The binder covered a surface of the Listeria DUF1697 domain-containing protein where strands and loops offered exposed backbone, flanked by basic side chains and a hydrophobic patch on a helix. All structures and binding outcomes here were predicted in silico from a model's assessment of the interface, and none was measured.

Target sequence: MEKYVALLRAVNVAGKNKVNMKDLKNALEKEGFQNVITYIQSGNLVLDSILQSESEVAVEITEVINMRFNLNIDVFVFSAQNYNQIINNNPFPNETIGKEERWMAAFYKEDIQIPKQKNTQAEVMAIGRVLYIHIFSGQIHTLKLPAFLGEYKKTITTTRNWRTTLQLQTILNSQE

Starting minibinder, 71 residues: MSEILREALKVFDSFENPDVRRDLLRAIRDHIRKHGTLSSEDLFDIIANILLRYGIDDGAIDVVFDIFRKQ

Structure prediction before any mutation:
Amino acid sequence: MEKYVALLRAVNVAGKNKVNMKDLKNALEKEGFQNVITYIQSGNLVLDSILQSESEVAVEITEVINMRFNLNIDVFVFSAQNYNQIINNNPFPNETIGKEERWMAAFYKEDIQIPKQKNTQAEVMAIGRVLYIHIFSGQIHTLKLPAFLGEYKKTITTTRNWRTTLQLQTILNSQE
Amino acid sequence: MSEILREALKVFDSFENPDVRRDLLRAIRDHIRKHGTLSSEDLFDIIANILLRYGIDDGAIDVVFDIFRKQ
């Protein structure tokens, strides 16, 4: 059994892509996933599978969601090892306190090549399949986010605040 | 533009926070008053900034990207 983190894109937003997370857990367990844990309504999962690759797990979760909820949802999957590396790779000093600063991660299906960028408002850096984002104090109101993301309209991504990203690691590591 | 704004308001209404909707409409009005126009890129930035300000970023920004990507 291998342990994975799975992120679902754009579920439970604006009355669209409604997925009852308890029903999803049950459906996944019926299809052979084990120890399924959901975290908050934004489509975050920790689970065990006999499948040996992130892409196989992503395909299987996508198919379960399609079959049980009649939805086509993009699914981003990371092995426990890769997810722990994602947390350790964050190049920006970060905190979980609710200040005006924001730390976020944008997750991608494939490795991305966005060079490190910084201006007076924010800094970003891509490592592997993750764009790390740090928005400086007081800059949220004037941020030009599309300018940082380049060709964002061609590339499928899902975003999480860093607090959610860290909590998934805590859940992942508590399942030893 | 009006279709884009309509879809964006649905996203904001799903969070059930009237301050978010009020701040969006105020920011749009203030932008038009200052600059005389409102581009799609300006509207995206306004929407994204309000979502980030209220901490509504887990998946909500993805939906906003989708609304603007279809344009």
């Amino acid at each position: 059994m291998e342990k994975y983190v799975a992120l679902l894109r754009a579920v439970n937003v604006a009355g669209k892509n409604k997925v009852n997370m308890k029903d999803l857990k049950n459906a996944l367990e019926k299809e052979g996933f084990q120890n399924v844990i959901t975290y908050i309504q934004s489509g975050n999962l920790v689970l065990d599978s006999i499948l040996q690759s992130e892409s196989e797990v992503a395909v299987e979760i996508t198919e379960v969601i399609n079959m049980r909820f009649n939805l086509n949802i993009d699914v981003f999957v990371f092995s426990a090892q890769n997810y722990n590396q994602i947390i350790n790779n964050n190049p920006f000093p970060n905190e979980t306190i609710g200040k005006e600063e924001r730390w976020m991660a944008a997750f991608y299906k494939e490795d991305i090549q966005i060079p490190k960028q910084k201006n007076t408002q924010a800094e970003v850096m891509a490592i592997g399949r993750v764009l790390y984002i740090h928005i400086f104090s007081g800059q949220i109101h004037t941020l030009k986010l599309p300018a940082f993301l380049g060709e964002y309209k061609k590339t499928i991504t899902t975003t999480r605040n860093w607090r959610t990203t860290l909590q998934l690691q805590t859940i992942l590591n508590s399942q030893e | 533009m009006s279709e884009i704004l309509r879809e964006a308001l649905k996203v904001f209404d799903s969070f059930e926070n009237p301050d978010v909707r009020r701040d969006l409409l105020r920011a749009i009005r203030d932008h038009i008053r200052k600059h005389g126009t409102l581009s799609s890129e300006d509207l995206f930035d306004i929407i994204a900034n309000i979502l980030l300000r209220y901490g509504i970023d887990d998946g909500a920004i993805d939906v906003v990207f989708d609304i603007f990507r279809k344009q």

Binder helix 3 lay along target residues I140 to P146, and the following loop met the target strand around T159 and N161. Helix 4 faced target R9 and Y152, while helix 1 reached target A14. Each candidate was made from, and compared with, the best design so far, called the template.

## Candidate 1: N49S/D57E

N49S/D57E left predicted affinity about the same, and the template stayed. Binder N49 had hydrogen-bonded to the backbone of target I140, H141 and L143, whereas serine only rested against L143. Binder E57 gave up the aspartate's bonds to target T159 and N161. New contacts, including a bond from binder R53 to target H141, may have compensated.

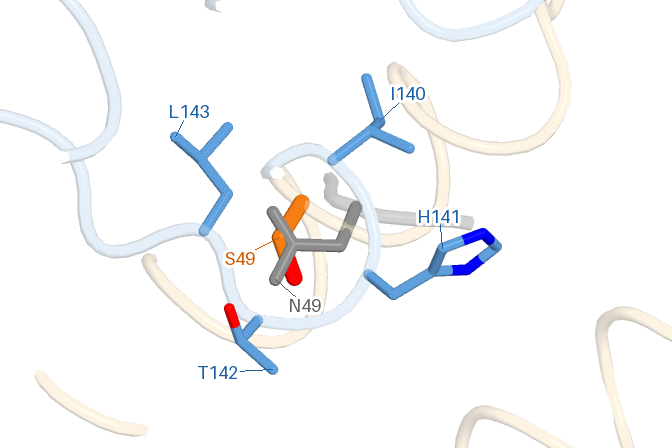
N49S beside target I140 to L143, with the old side chain gray, the new one orange and target residues blue. In every panel, a dashed line is a polar contact in that particular model; a bond that most other predictions lack is treated as absent in the text.

## Candidate 2: S14L

S14L underperformed in silico. The binder's serine had hydrogen-bonded to the backbone of target A14, which a leucine side chain cannot do. The variant could not be placed reliably, so that explanation remained an inference.

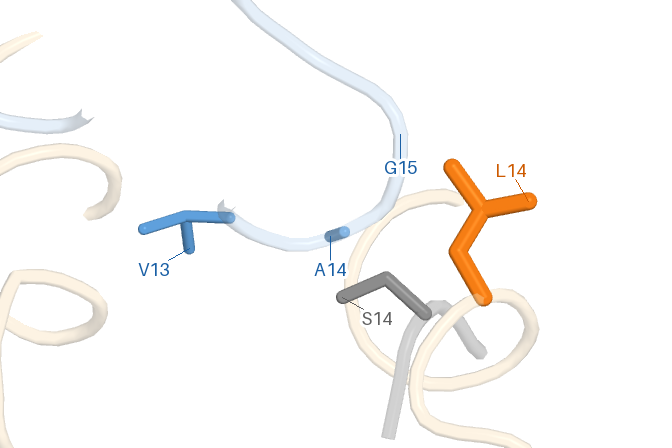
S14L with target V13, A14 and G15.

## Candidate 3: D62E/R69E

D62E/R69E was expected to reduce affinity. Binder D62 had bonded to target R9, T158 and T159, and binder R69 to the backbone of target Y152, K153 and T155. With no dependable structure for the variant, neither the longer acid nor the charge reversal could be singled out.

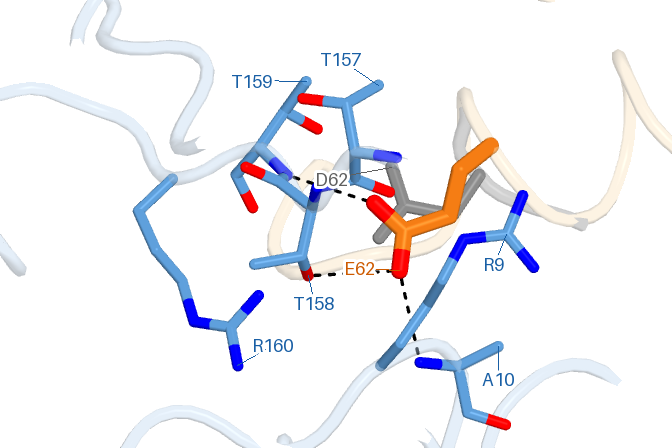
D62E with target R9, A10 and T157 to R160.

## Candidate 4: F65Q

F65Q was expected to enhance affinity greatly and became the template. On binder helix 4, phenylalanine had lain against target L149 and Y152. Glutamine instead hydrogen-bonded to target R9 and the backbone of Y152, T155 and T157. An amide both donates and accepts hydrogen bonds, so it probably satisfied polar groups that the ring could not.

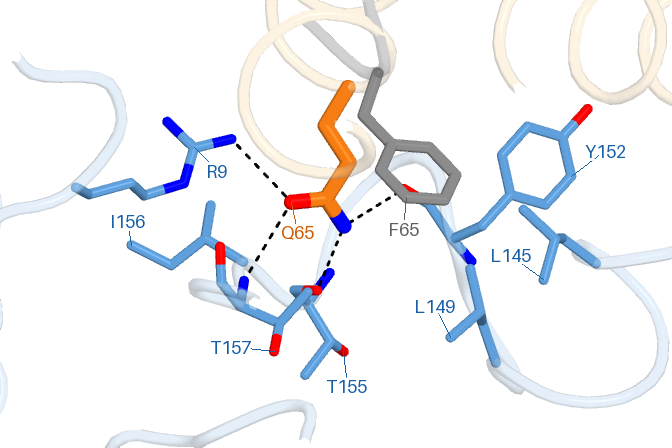
F65Q among target R9, L149, Y152, T155 and T157.

## Candidate 5: E41D/D62F

E41D/D62F underperformed badly in silico. Binder F62 kept none of the aspartate's network around target R9, T158 and T159. The binder sat differently, with its previously unengaged position 41 now touching target H141. Losing that network was a plausible cause, though the substitutions were not separated.

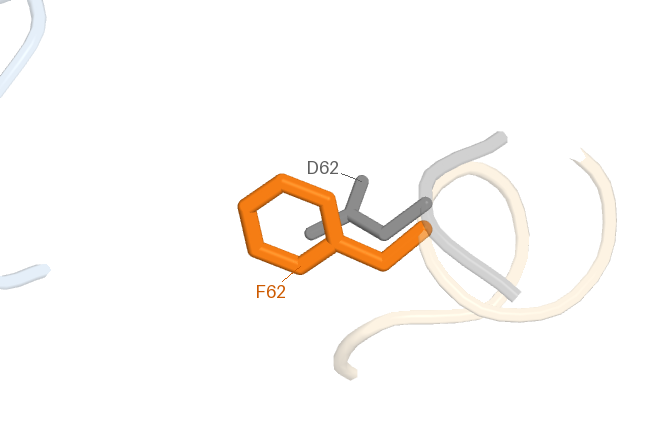
D62F, with the old binder laid onto the new pose and no target residue near enough to draw.

## Candidate 6: Q65Y

A large drop in affinity was predicted for Q65Y. The binder's tyrosine leaned on target L149 and T157 and bonded to the backbone of Y152 and K153, but lost the bonds to R9, T155 and T157. Even with a hydroxyl, a ring seemed a poor replacement for the amide.

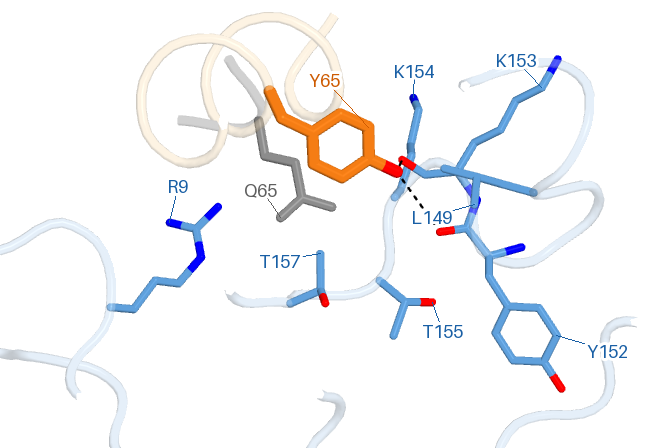
Q65Y near target R9, L149, Y152, K153 and T157.

## Candidate 7: H35E/D45S

H35E/D45S outperformed the template in silico, and both substitutions were carried forward with F65Q. Binder D45, on helix 3, had by now only rested against target P146, whereas serine hydrogen-bonded to the backbone of target L145. Binder position 35, on helix 2, made no lasting contact before or after. A small hydroxyl reaching the backbone offered the simpler explanation, but neither change was tested alone.

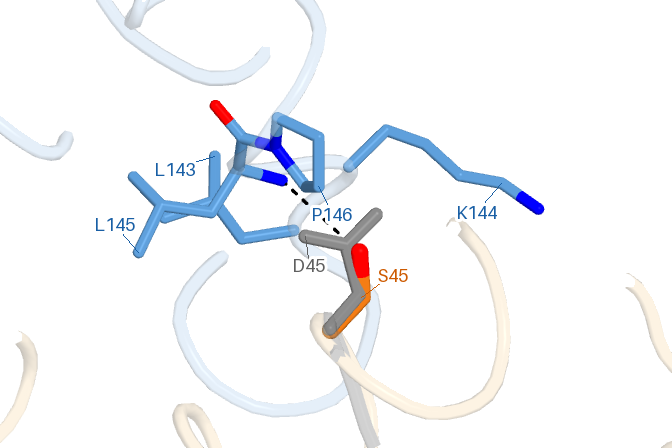
D45S alongside target L143 to P146.

## Candidate 8: N49S

N49S, this time alone, was expected to hurt considerably. The binder's serine kept the backbone bond to target L143 but lost the one to I140, along with contact to H141. It was probably too short to span this loop. Its earlier neutral showing came with D57E and a different template, so the cost apparently depended on context.

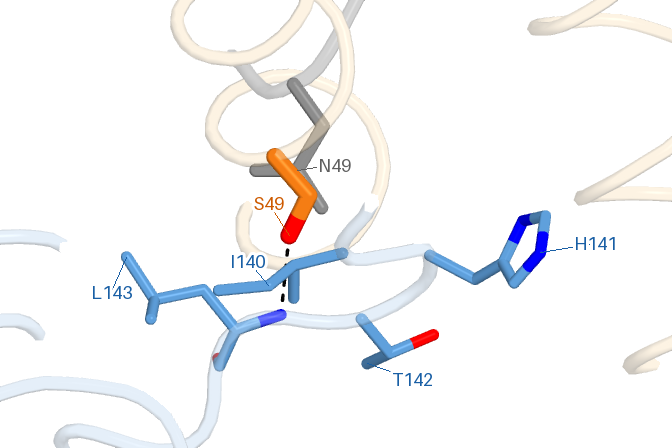
N49S with target I140, H141, T142 and L143.

## Candidate 9: Q65E

Q65E fell far behind the template in silico. The binder's glutamate formed a salt bridge with target R9 but surrendered the backbone bonds to Y152, T155 and T157. A carboxylate cannot donate to backbone carbonyls, and charge pairing apparently did not make up for that.

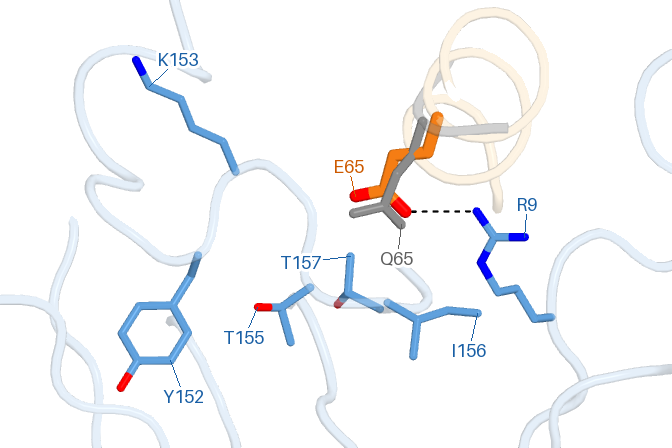
Q65E facing target R9, Y152, T155 and T157.

## Candidate 10: Q65K

Q65K was expected to reduce affinity sharply. The binder's lysine still bonded to the backbone of target Y152 and T155 and reached T157, but the bond to target R9 disappeared. Lysine donates without accepting and brings positive charge near the arginine, suggesting that this site needed both halves of a neutral amide.

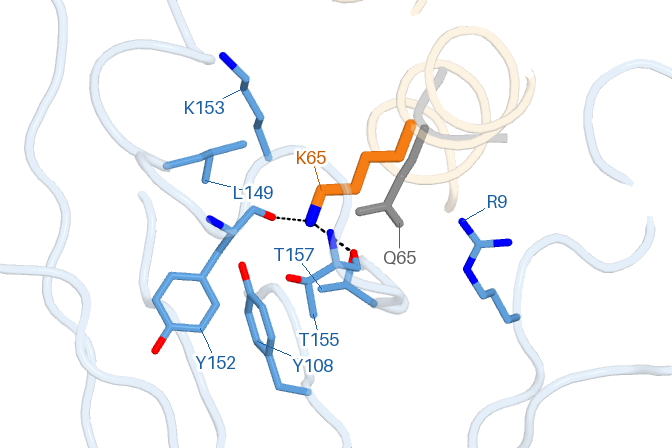
Q65K among target R9, Y152, K153, T155 and T157.

## Candidate 11: D57I/D62R

D57I/D62R underperformed by a wide margin in silico and gave no trustworthy placement. Binder D57 had formed a salt bridge with target R102, and binder D62 had sat against target R9. Removing both acids and adding an arginine probably suited this basic surface poorly.

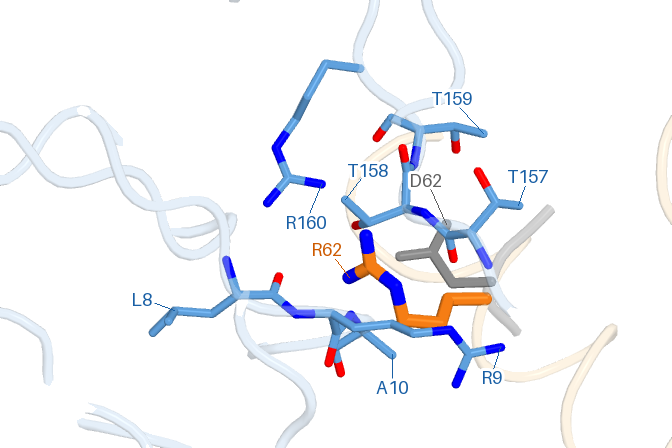
D62R, with the variant laid onto the earlier design's pose, near target R9, A10, T158 and T159.

## Candidate 12: F44S

F44S made little difference to predicted affinity and was not kept. The ring on binder helix 3 had covered target P146, L149 and Y152, while serine touched only P146. The contacts did not explain why that loss was tolerated.

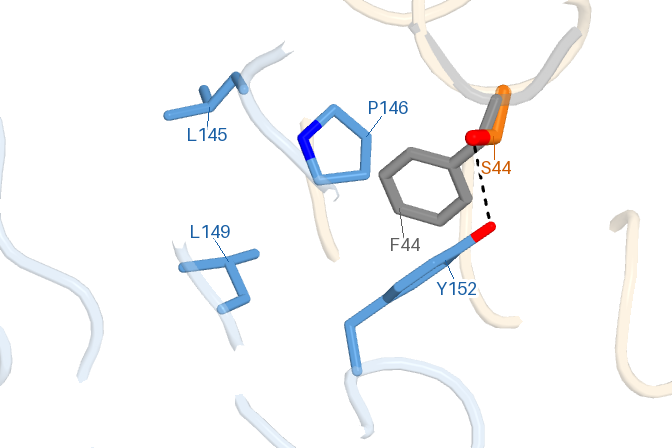
F44S opposite target L145, P146, L149 and Y152.

## Candidate 13: V11I/A48M

V11I/A48M ran about level in silico, leaving the template unchanged. Binder position 11 only grazed target A14 and K16 with either side chain. Binder M48 settled against target L145, which alanine had scarcely reached, but losses elsewhere, including binder I61 against target L149, may have offset this.

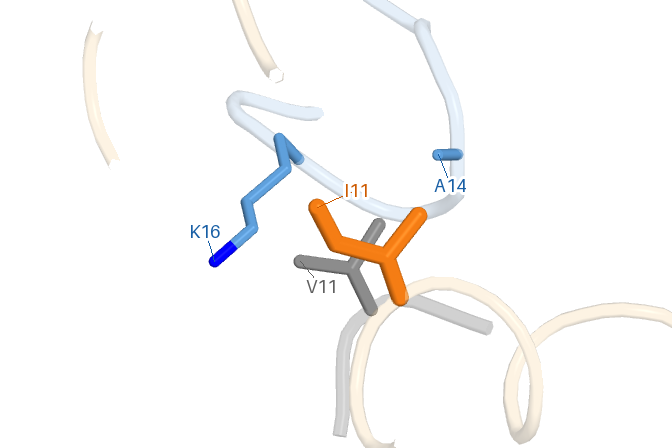
V11I near target A14 and K16.

## Candidate 14: S45F/L52V

S45F/L52V was expected to hurt severely. Binder F45 traded the backbone bond to target L145 for hydrophobic contact with I140, L143, F148 and L149. Binder V52 lost leucine's packing against target M104 and I140 and its backbone bond to R102. Either added bulk at 45 or shorter reach at 52 could have unsettled helix 3.

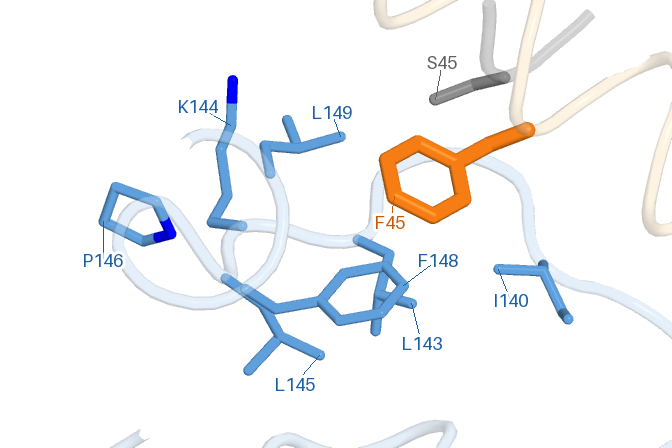
S45F among target I140, L143, L145, F148 and L149.

## Candidate 15: I61A

Predicted affinity fell with I61A. The isoleucine on binder helix 4 had touched target L145, L149 and T159, but alanine retained only T159. Trimming the side chain presumably left the two leucines less well covered.

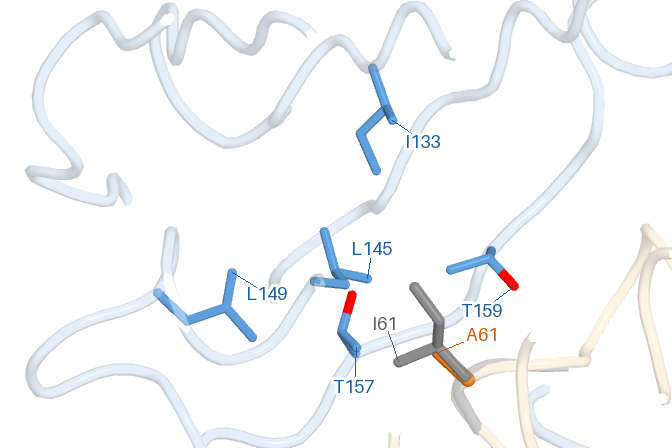
I61A with target L145, L149 and T159.

## Candidate 16: D58S/D62E

D58S/D62E underperformed heavily in silico, and its position on the target was uncertain. Binder D58 had hydrogen-bonded to target S42, N161 and T164, next to the network made by binder D62. Shortening one side chain and lengthening the other may have disrupted the fit along this strand.

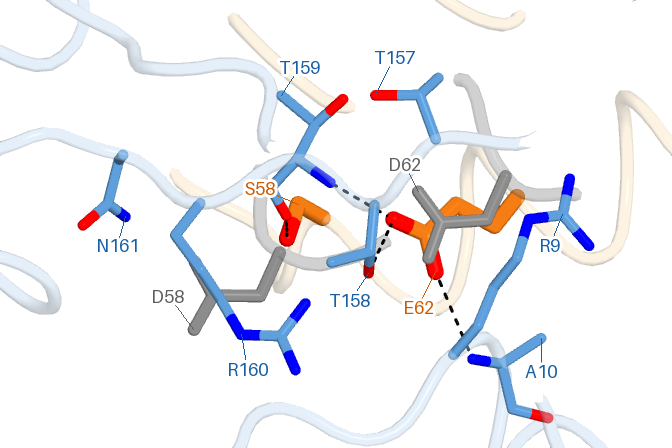
D62E and D58S beside target R9, A10 and T157 to N161.

## The best design and what the target wants

Candidate 7, carrying H35E/D45S/F65Q, was the best overall. It far outperformed the start in silico, and its interface was modelled with confidence.

Final sequence: MSEILREALKVFDSFENPDVRRDLLRAIRDHIRKEGTLSSEDLFSIIANILLRYGIDDGAIDVVQDIFRKQ

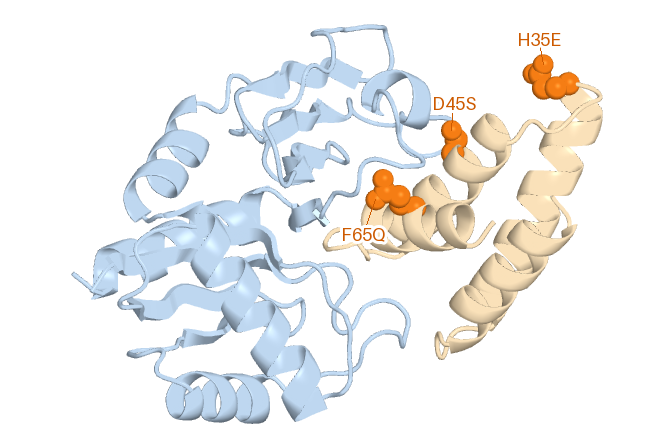
The whole final complex, with the target pale blue, the binder pale orange and side chains that differ from the start as orange spheres.

The predictions favored polar side chains matched to exposed target backbone. The clearest case was glutamine at binder position 65, bridging target R9 and the Y152 to T157 loop, where aromatic and charged alternatives fared far worse. On binder helix 3, they favored asparagine at 49 in the final context and, less certainly, serine at 45.

Binder aspartates 58 and 62 appeared to anchor the target strand around T159. Every candidate replacing either lost ground, although each carried two substitutions. Hydrophobic bulk was favored at binder I61 and possibly L52, whereas the ring of binder F44 was dispensable.

The predictions argued against leucine at binder position 14, against trimming position 61, and above all against trading the amide's backbone hydrogen bonds at position 65 for a salt bridge or aromatic packing.